A minibinder for a Salinarimonas response regulatory domain

A glutamate sits in a loop just beyond a helix, with a phenylalanine and a leucine close by. This charge beside a hydrophobic patch marks our site on a response regulatory domain-containing protein from Salinarimonas.

Here is the target: MNTVLLVDADVIVRNQLAEFLRECGLRVVEASSAEEARTFLAEAALGIDVVLVDARLPGTETAFALRGFVASAHPEATVILAGSLDKAVDHAADLCEDGPDMPKPYDPKSVLDRIKRLRAERDRES

And here is the starting binder, 63 residues long: SGERRRRDAAEVAKLVRMYVKLTRTGIMTEEEAVEAIRRRARKEPEKRDVYERVIREFRRAMQ

In silico complex, binder last:
Amino acid sequence: MNTVLLVDADVIVRNQLAEFLRECGLRVVEASSAEEARTFLAEAALGIDVVLVDARLPGTETAFALRGFVASAHPEATVILAGSLDKAVDHAADLCEDGPDMPKPYDPKSVLDRIKRLRAERDRES
Amino acid sequence: SGERRRRDAAEVAKLVRMYVKLTRTGIMTEEEAVEAIRRRARKEPEKRDVYERVIREFRRAMQ
Repeated sequence: MNTVLLVDADVIVRNQLAEFLRECGLRVVEASSAEEARTFLAEAALGIDVVLVDARLPGTETAFALRGFVASAHPEATVILAGSLDKAVDHAADLCEDGPDMPKPYDPKSVLDRIKRLRAERDRES
Repeated sequence: SGERRRRDAAEVAKLVRMYVKLTRTGIMTEEEAVEAIRRRARKEPEKRDVYERVIREFRRAMQ
């Protein structure tokens, strides 16, 4: 089973990327922090294959620390650090291409544009 | 000790939140979550009381 642990503190980015990945047939577990991510990684029943994590993850534990933990405690899982929104979308698209043999009726650029619109709307309302 | 009790209570709360989230989002069934918690108890017998509490709180939260 191809299970992605998606780690991002921005609820808009996380929800949109998770929806995109699920539409490609991937199972997605969402975490908003490195601490929450560790809790999911410790659950063997989830069978996490890939960790897609925002490199700018806020909080006391960095994305780099999380990568080190996965490398030592869960070496079967691949960690992908996304340094920007554009890269996070690109990585999600790559995972979709490499995922289950399913039709891919989506357009990564439209996902990126939707995220940008939603974030701009949120920022105007704050 | 007091610190151990606080740590155990925090662990119970964290695990219950996780399994509730996994079950309500369809990642696991209730039965799968209970079995996952029982597997933790088998791997760490010294913490059996912690995991038994997780099961009780999880079932209560799902009702």

Every structure and outcome here comes from a computer model's assessment of the interface, not from measurement.

That glutamate is the target's E43. The binder's Y19, on helix 1, hydrogen-bonds to it, and R40, on helix 2, forms a salt bridge with it. Also on helix 1, K14, M18, K21 and L22 face the target's helical surface around T39, F40 and L46, while I27 and M28 reach in from the following loop. Each step mutates the template, the best design so far, and is compared with it.

We begin with L15E/A36V, which ranks far worse. The binder's L15 has no steady target contact, and its A36, on helix 2, only grazes the target's E43 and A45. The model cannot place the variant reliably, so there are no new contacts to inspect. Glutamate may disturb the binder's own packing, or valine may crowd a tight spot.

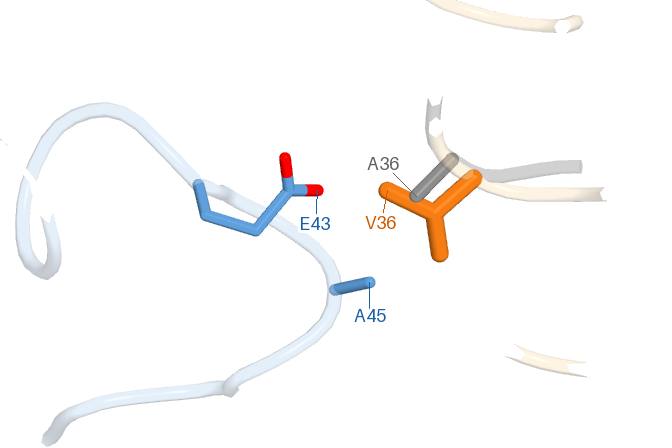
A36V beside the target's E43 and A45, with the old side chain gray, the new one orange and target residues blue. Throughout, dashed lines are the polar contacts of just the one model drawn; the text counts only contacts that most of the models share.

Next, Y19R/L22F/R39V/R40I is a much poorer predicted binder. It replaces both of the binder's polar partners for the target's E43, enlarges the leucine lying against F40 and L46, and removes an arginine that brushes A45. No dependable pose emerges. Arginine at 19 could in principle pair with the glutamate, but it does not rescue this combination.

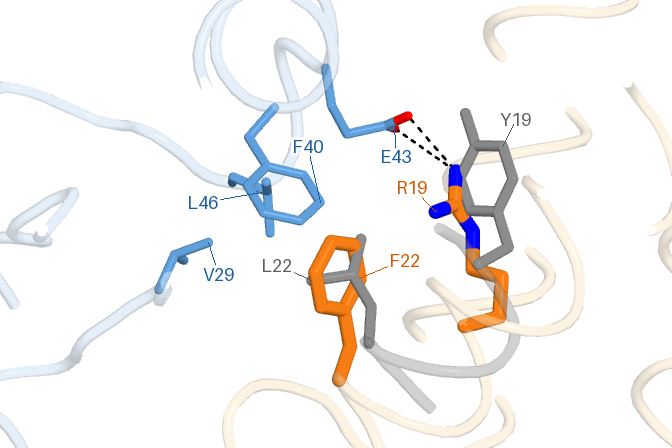
L22F and Y19R with the target's V29, F40, E43 and L46.

M18L/Y19A/I27W/M28L also ranks far worse. In the template, M18 lies across the target's T39, F40 and E43, I27 rests on R27, and M28 touches E43 and L46. Alanine gives up the tyrosine's hydrogen bond and the other three reshape the hydrophobic surface, any of which might explain the uncertain docking.

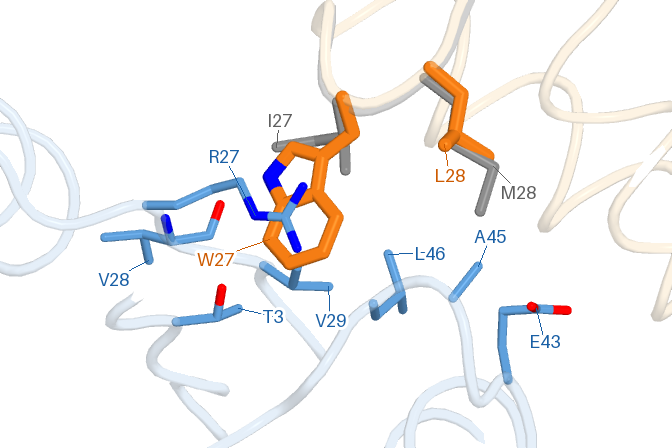
I27W and M28L, overlaid on the template's pose, near the target's R27, V29, E43 and L46.

With M18F/K21Q/L22I/R39K, we expect a much weaker binder. The binder's K21 forms a salt bridge with the target's E36, hydrogen-bonds to the backbone of E30 and leans on F40. Glutamine cannot supply that charge, and the residues at 18 and 22 change shape around the same phenylalanine. The position of the binder becomes unclear.

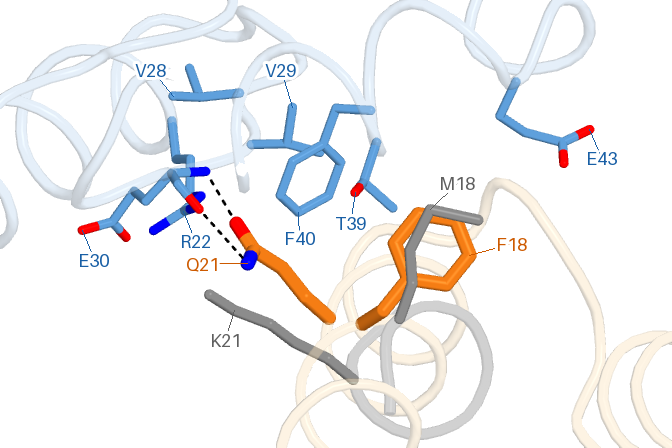
K21Q and M18F with the target's E30, T39, F40 and E43.

M18V/I27E falls far below the template too, without a settled pose. Valine probably lacks the reach to span the target's T39, F40 and E43. Glutamate at the binder's 27 might seem suited to the target's R27, but the contact it replaces is a packing one.

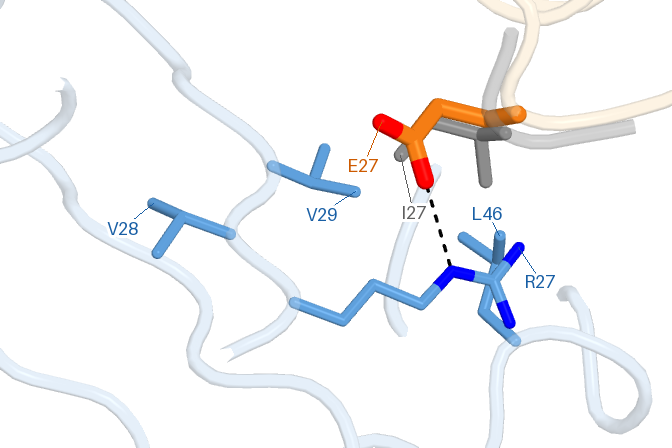
I27E beside the target's R27, V28, V29 and L46.

Now M18L/M28I, and the predicted binding is far weaker. Both methionines touch the target's E43, with M18 also on T39 and F40 and M28 on L46. The replacements are hydrophobic and similar in size, yet the model finds no convincing complex. I infer that a flexible, unbranched chain matters at one or both positions.

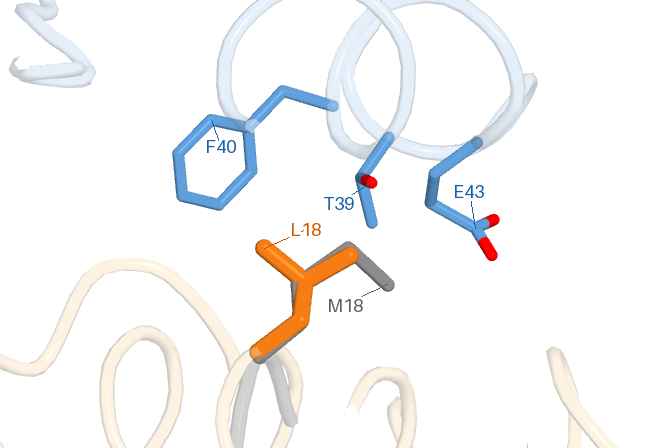
M18L, overlaid on the template's pose, with the target's T39, F40 and E43.

For M18R/Y19F/I27Q/R40Q, the ranking is again far worse, and the pose is unreliable. Phenylalanine keeps the ring at 19 but lacks the hydroxyl for the target's E43, and glutamine at 40 gives up the salt bridge. Meanwhile, two hydrophobic packing residues, the binder's 18 and 27, turn polar.

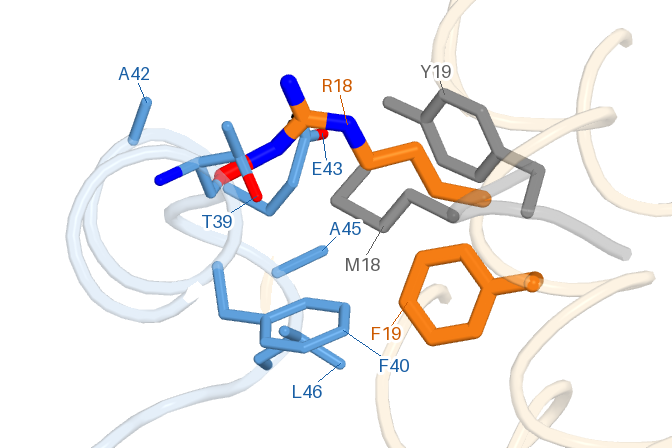
M18R and Y19F near the target's T39, F40, E43 and L46.

K21E/R40V gives a much poorer predicted binder. It removes the salt bridges to the target's E36 and E43 and puts a negative charge where lysine reached toward E36 and E30. Lost attraction and added repulsion are plausible reasons why no trustworthy pose remains.

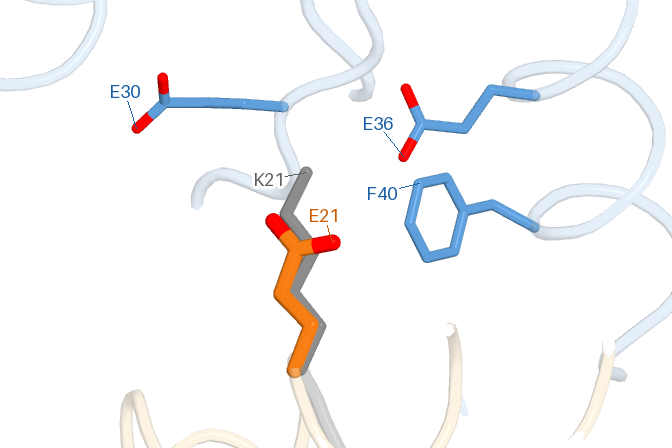
K21E, overlaid on the template's pose, with the target's E30, E36 and F40.

Then comes R17G/R48K, which ranks better. Neither position, on binder helices 1 and 3, touches the target steadily before or after, so their contacts do not explain the gain. Both mutations enter the template. In its model, the binder's L22 and I27 also pack against the target's V29, and I27 makes a backbone hydrogen bond to R27.

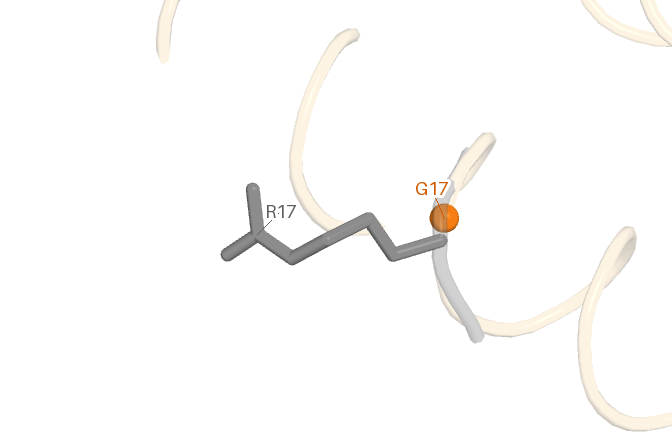
R17G, with no target residue close enough to draw.

K14P/T23V/R24Y/I27V ranks worse than this new template. The binder's K14 lies against the target's T39, and proline, an awkward residue in a helix, loses that contact. Valine at 27 keeps V29 but loses both the packing and the hydrogen bond with the target's R27. Positions 23 and 24 stay out of steady contact, so the likely cost is a trimmed interface edge.

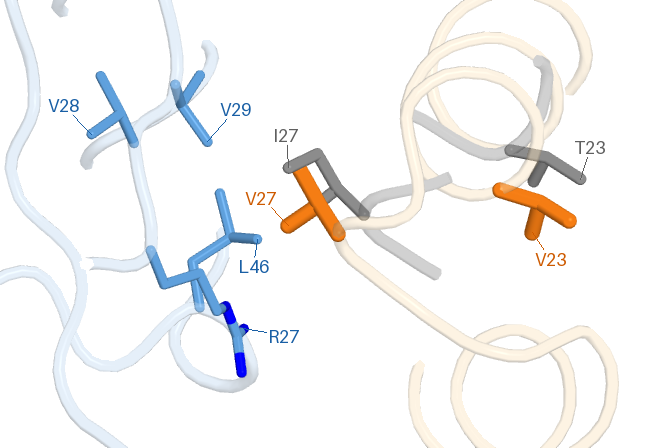
I27V and T23V near the target's R27, V28, V29 and L46.

We expect K14R/M18E/L22K/A36L to bind far more weakly. Charges replace the binder's M18 and L22, which cover the target's F40, and the new glutamate would sit near E43. Larger residues also arrive at 14, by the target's T39, and at 36, by A45. The docking is unresolved, plausibly because burying charge on a hydrophobic patch is costly.

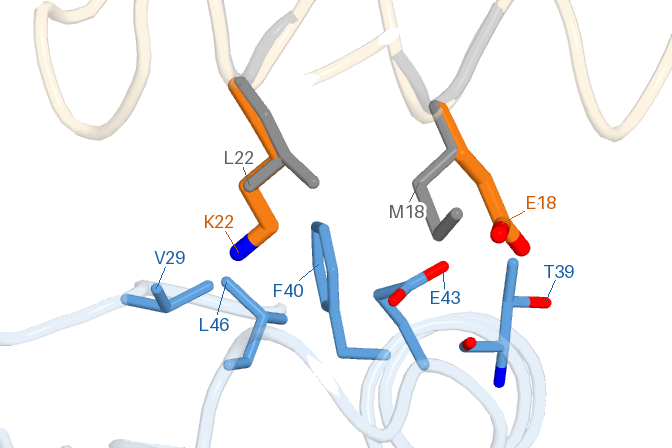
L22K and M18E, overlaid on the template's pose, with the target's V29, T39, F40, E43 and L46.

M18L/I27D is a far poorer predicted binder, with no clear placement. Aspartate is ill suited to take over the isoleucine's packing against the target's R27 and V29. But M18L has also appeared in two earlier large drops, so we cannot pin this on the aspartate.

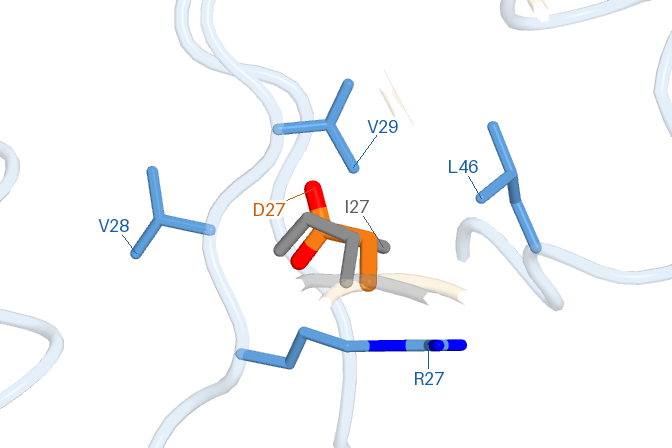
I27D beside the target's R27, V28, V29 and L46.

With L22I/A36G, the design ranks worse. Isoleucine keeps the target's F40 and L46 but loses V29, while glycine still skims E43 and no longer reaches A45. Elsewhere, the binder's M18 loses contact with E43, and its K14 gains a salt bridge to E35. That new bridge apparently does not make up for the lost packing.

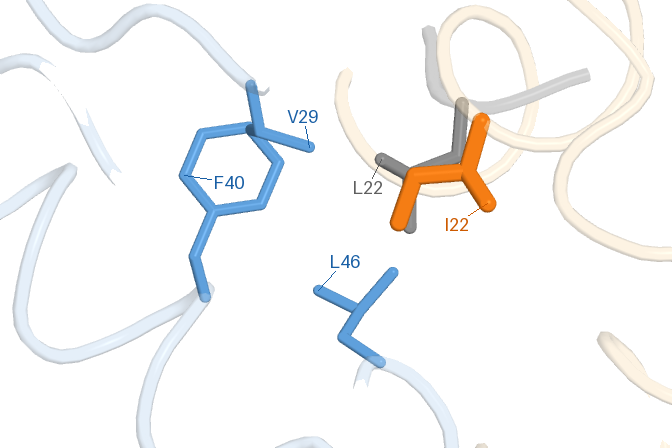
L22I with the target's V29, F40 and L46.

Y19L/L22Q/R39K/R40N ranks far below the template and cannot be positioned with confidence. Beside the mild swap at 39, it removes the tyrosine's hydrogen bond and the arginine's salt bridge to the target's E43. It also sets a polar amide where leucine meets V29, F40 and L46, probably a poor match.

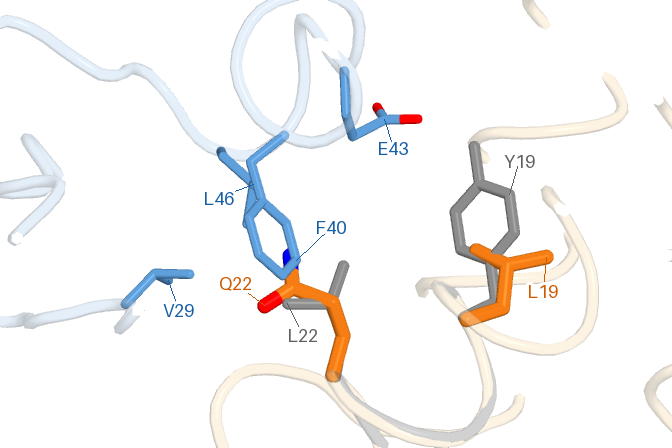
L22Q and Y19L, overlaid on the template's pose, with the target's V29, F40, E43 and L46.

Predicted binding drops sharply with M18N/R40Y. Asparagine is short and polar where methionine covers the target's T39 and F40, and tyrosine cannot replace arginine's charge at E43. Either could account for the lack of a credible pose.

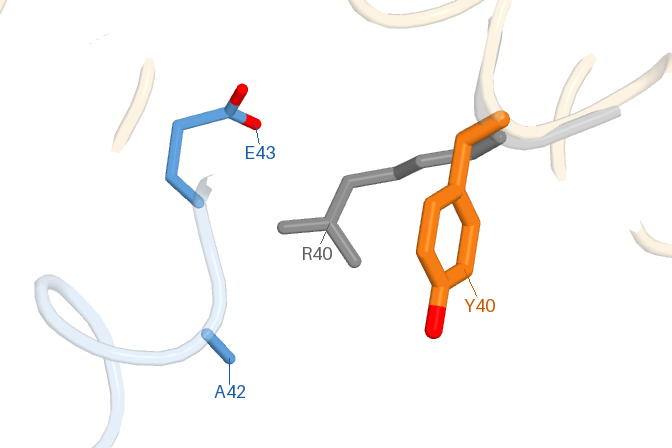
R40Y, overlaid on the template's pose, with the target's A42 and E43.

K14S/Y19K is likewise expected to be a much weaker binder, and its pose is in doubt. Serine shortens the side chain resting on the target's T39, while lysine offers E43 a charge but no ring to pack against. Since losing the T39 contact comes with a smaller drop in the proline variant, I suspect the tyrosine matters more.

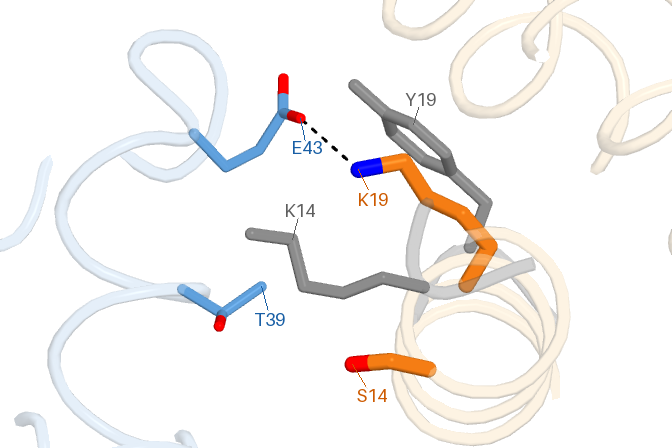
Y19K and K14S with the target's T39 and E43.

R7E/I37A/Y51F/A61H ranks far better. These positions are spread across all three binder helices, and none has a steady target contact before or after. The binder's R40 now packs against the target's A42 while keeping its bridge to E43. Perhaps the helices settle slightly differently, but the contacts hardly explain so large a gain, and no single mutation can take the credit. All four are kept.

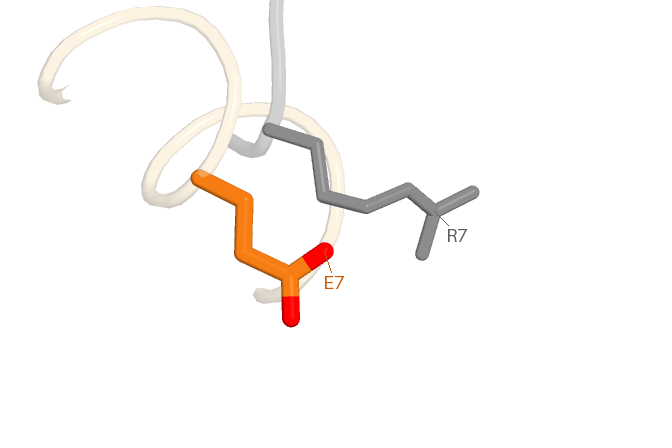
R7E, with no target residue near enough to be shown.

The best design therefore carries R7E/R17G/I37A/R48K/Y51F/A61H. It ranks far better than the start, and its interface is predicted with confidence.

Its sequence is: SGERRREDAAEVAKLVGMYVKLTRTGIMTEEEAVEAARRRARKEPEKKDVFERVIREFRRHMQ

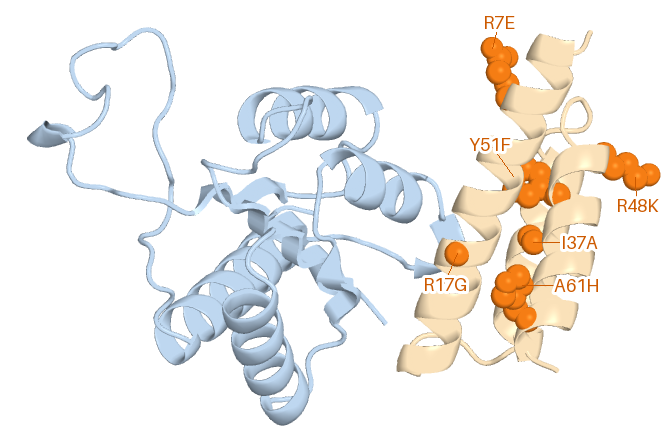
The whole final complex, with the target pale blue, the binder pale orange and side chains that differ from the start as orange spheres.

So what does this target want? Around its E43, the predictions favor a hydrogen-bonding aromatic ring and a long positive side chain, the binder's Y19 and R40. Over its F40, L46 and V29, they favor hydrophobic residues of the original shapes: methionine at binder positions 18 and 28, leucine at 22 and isoleucine at 27. Lysine at 21 serves the target's E36 and E30 backbone, lysine at 14 covers T39, and a small alanine at 36 fits beside A45.

The predictions argue against charged or polar replacements on the hydrophobic patch, an acid at 21, and even conservative swaps of the packing residues. Mutations always come in groups here, so each preference is an inference. The modelled gains come from keeping the contact residues intact and varying the binder around them.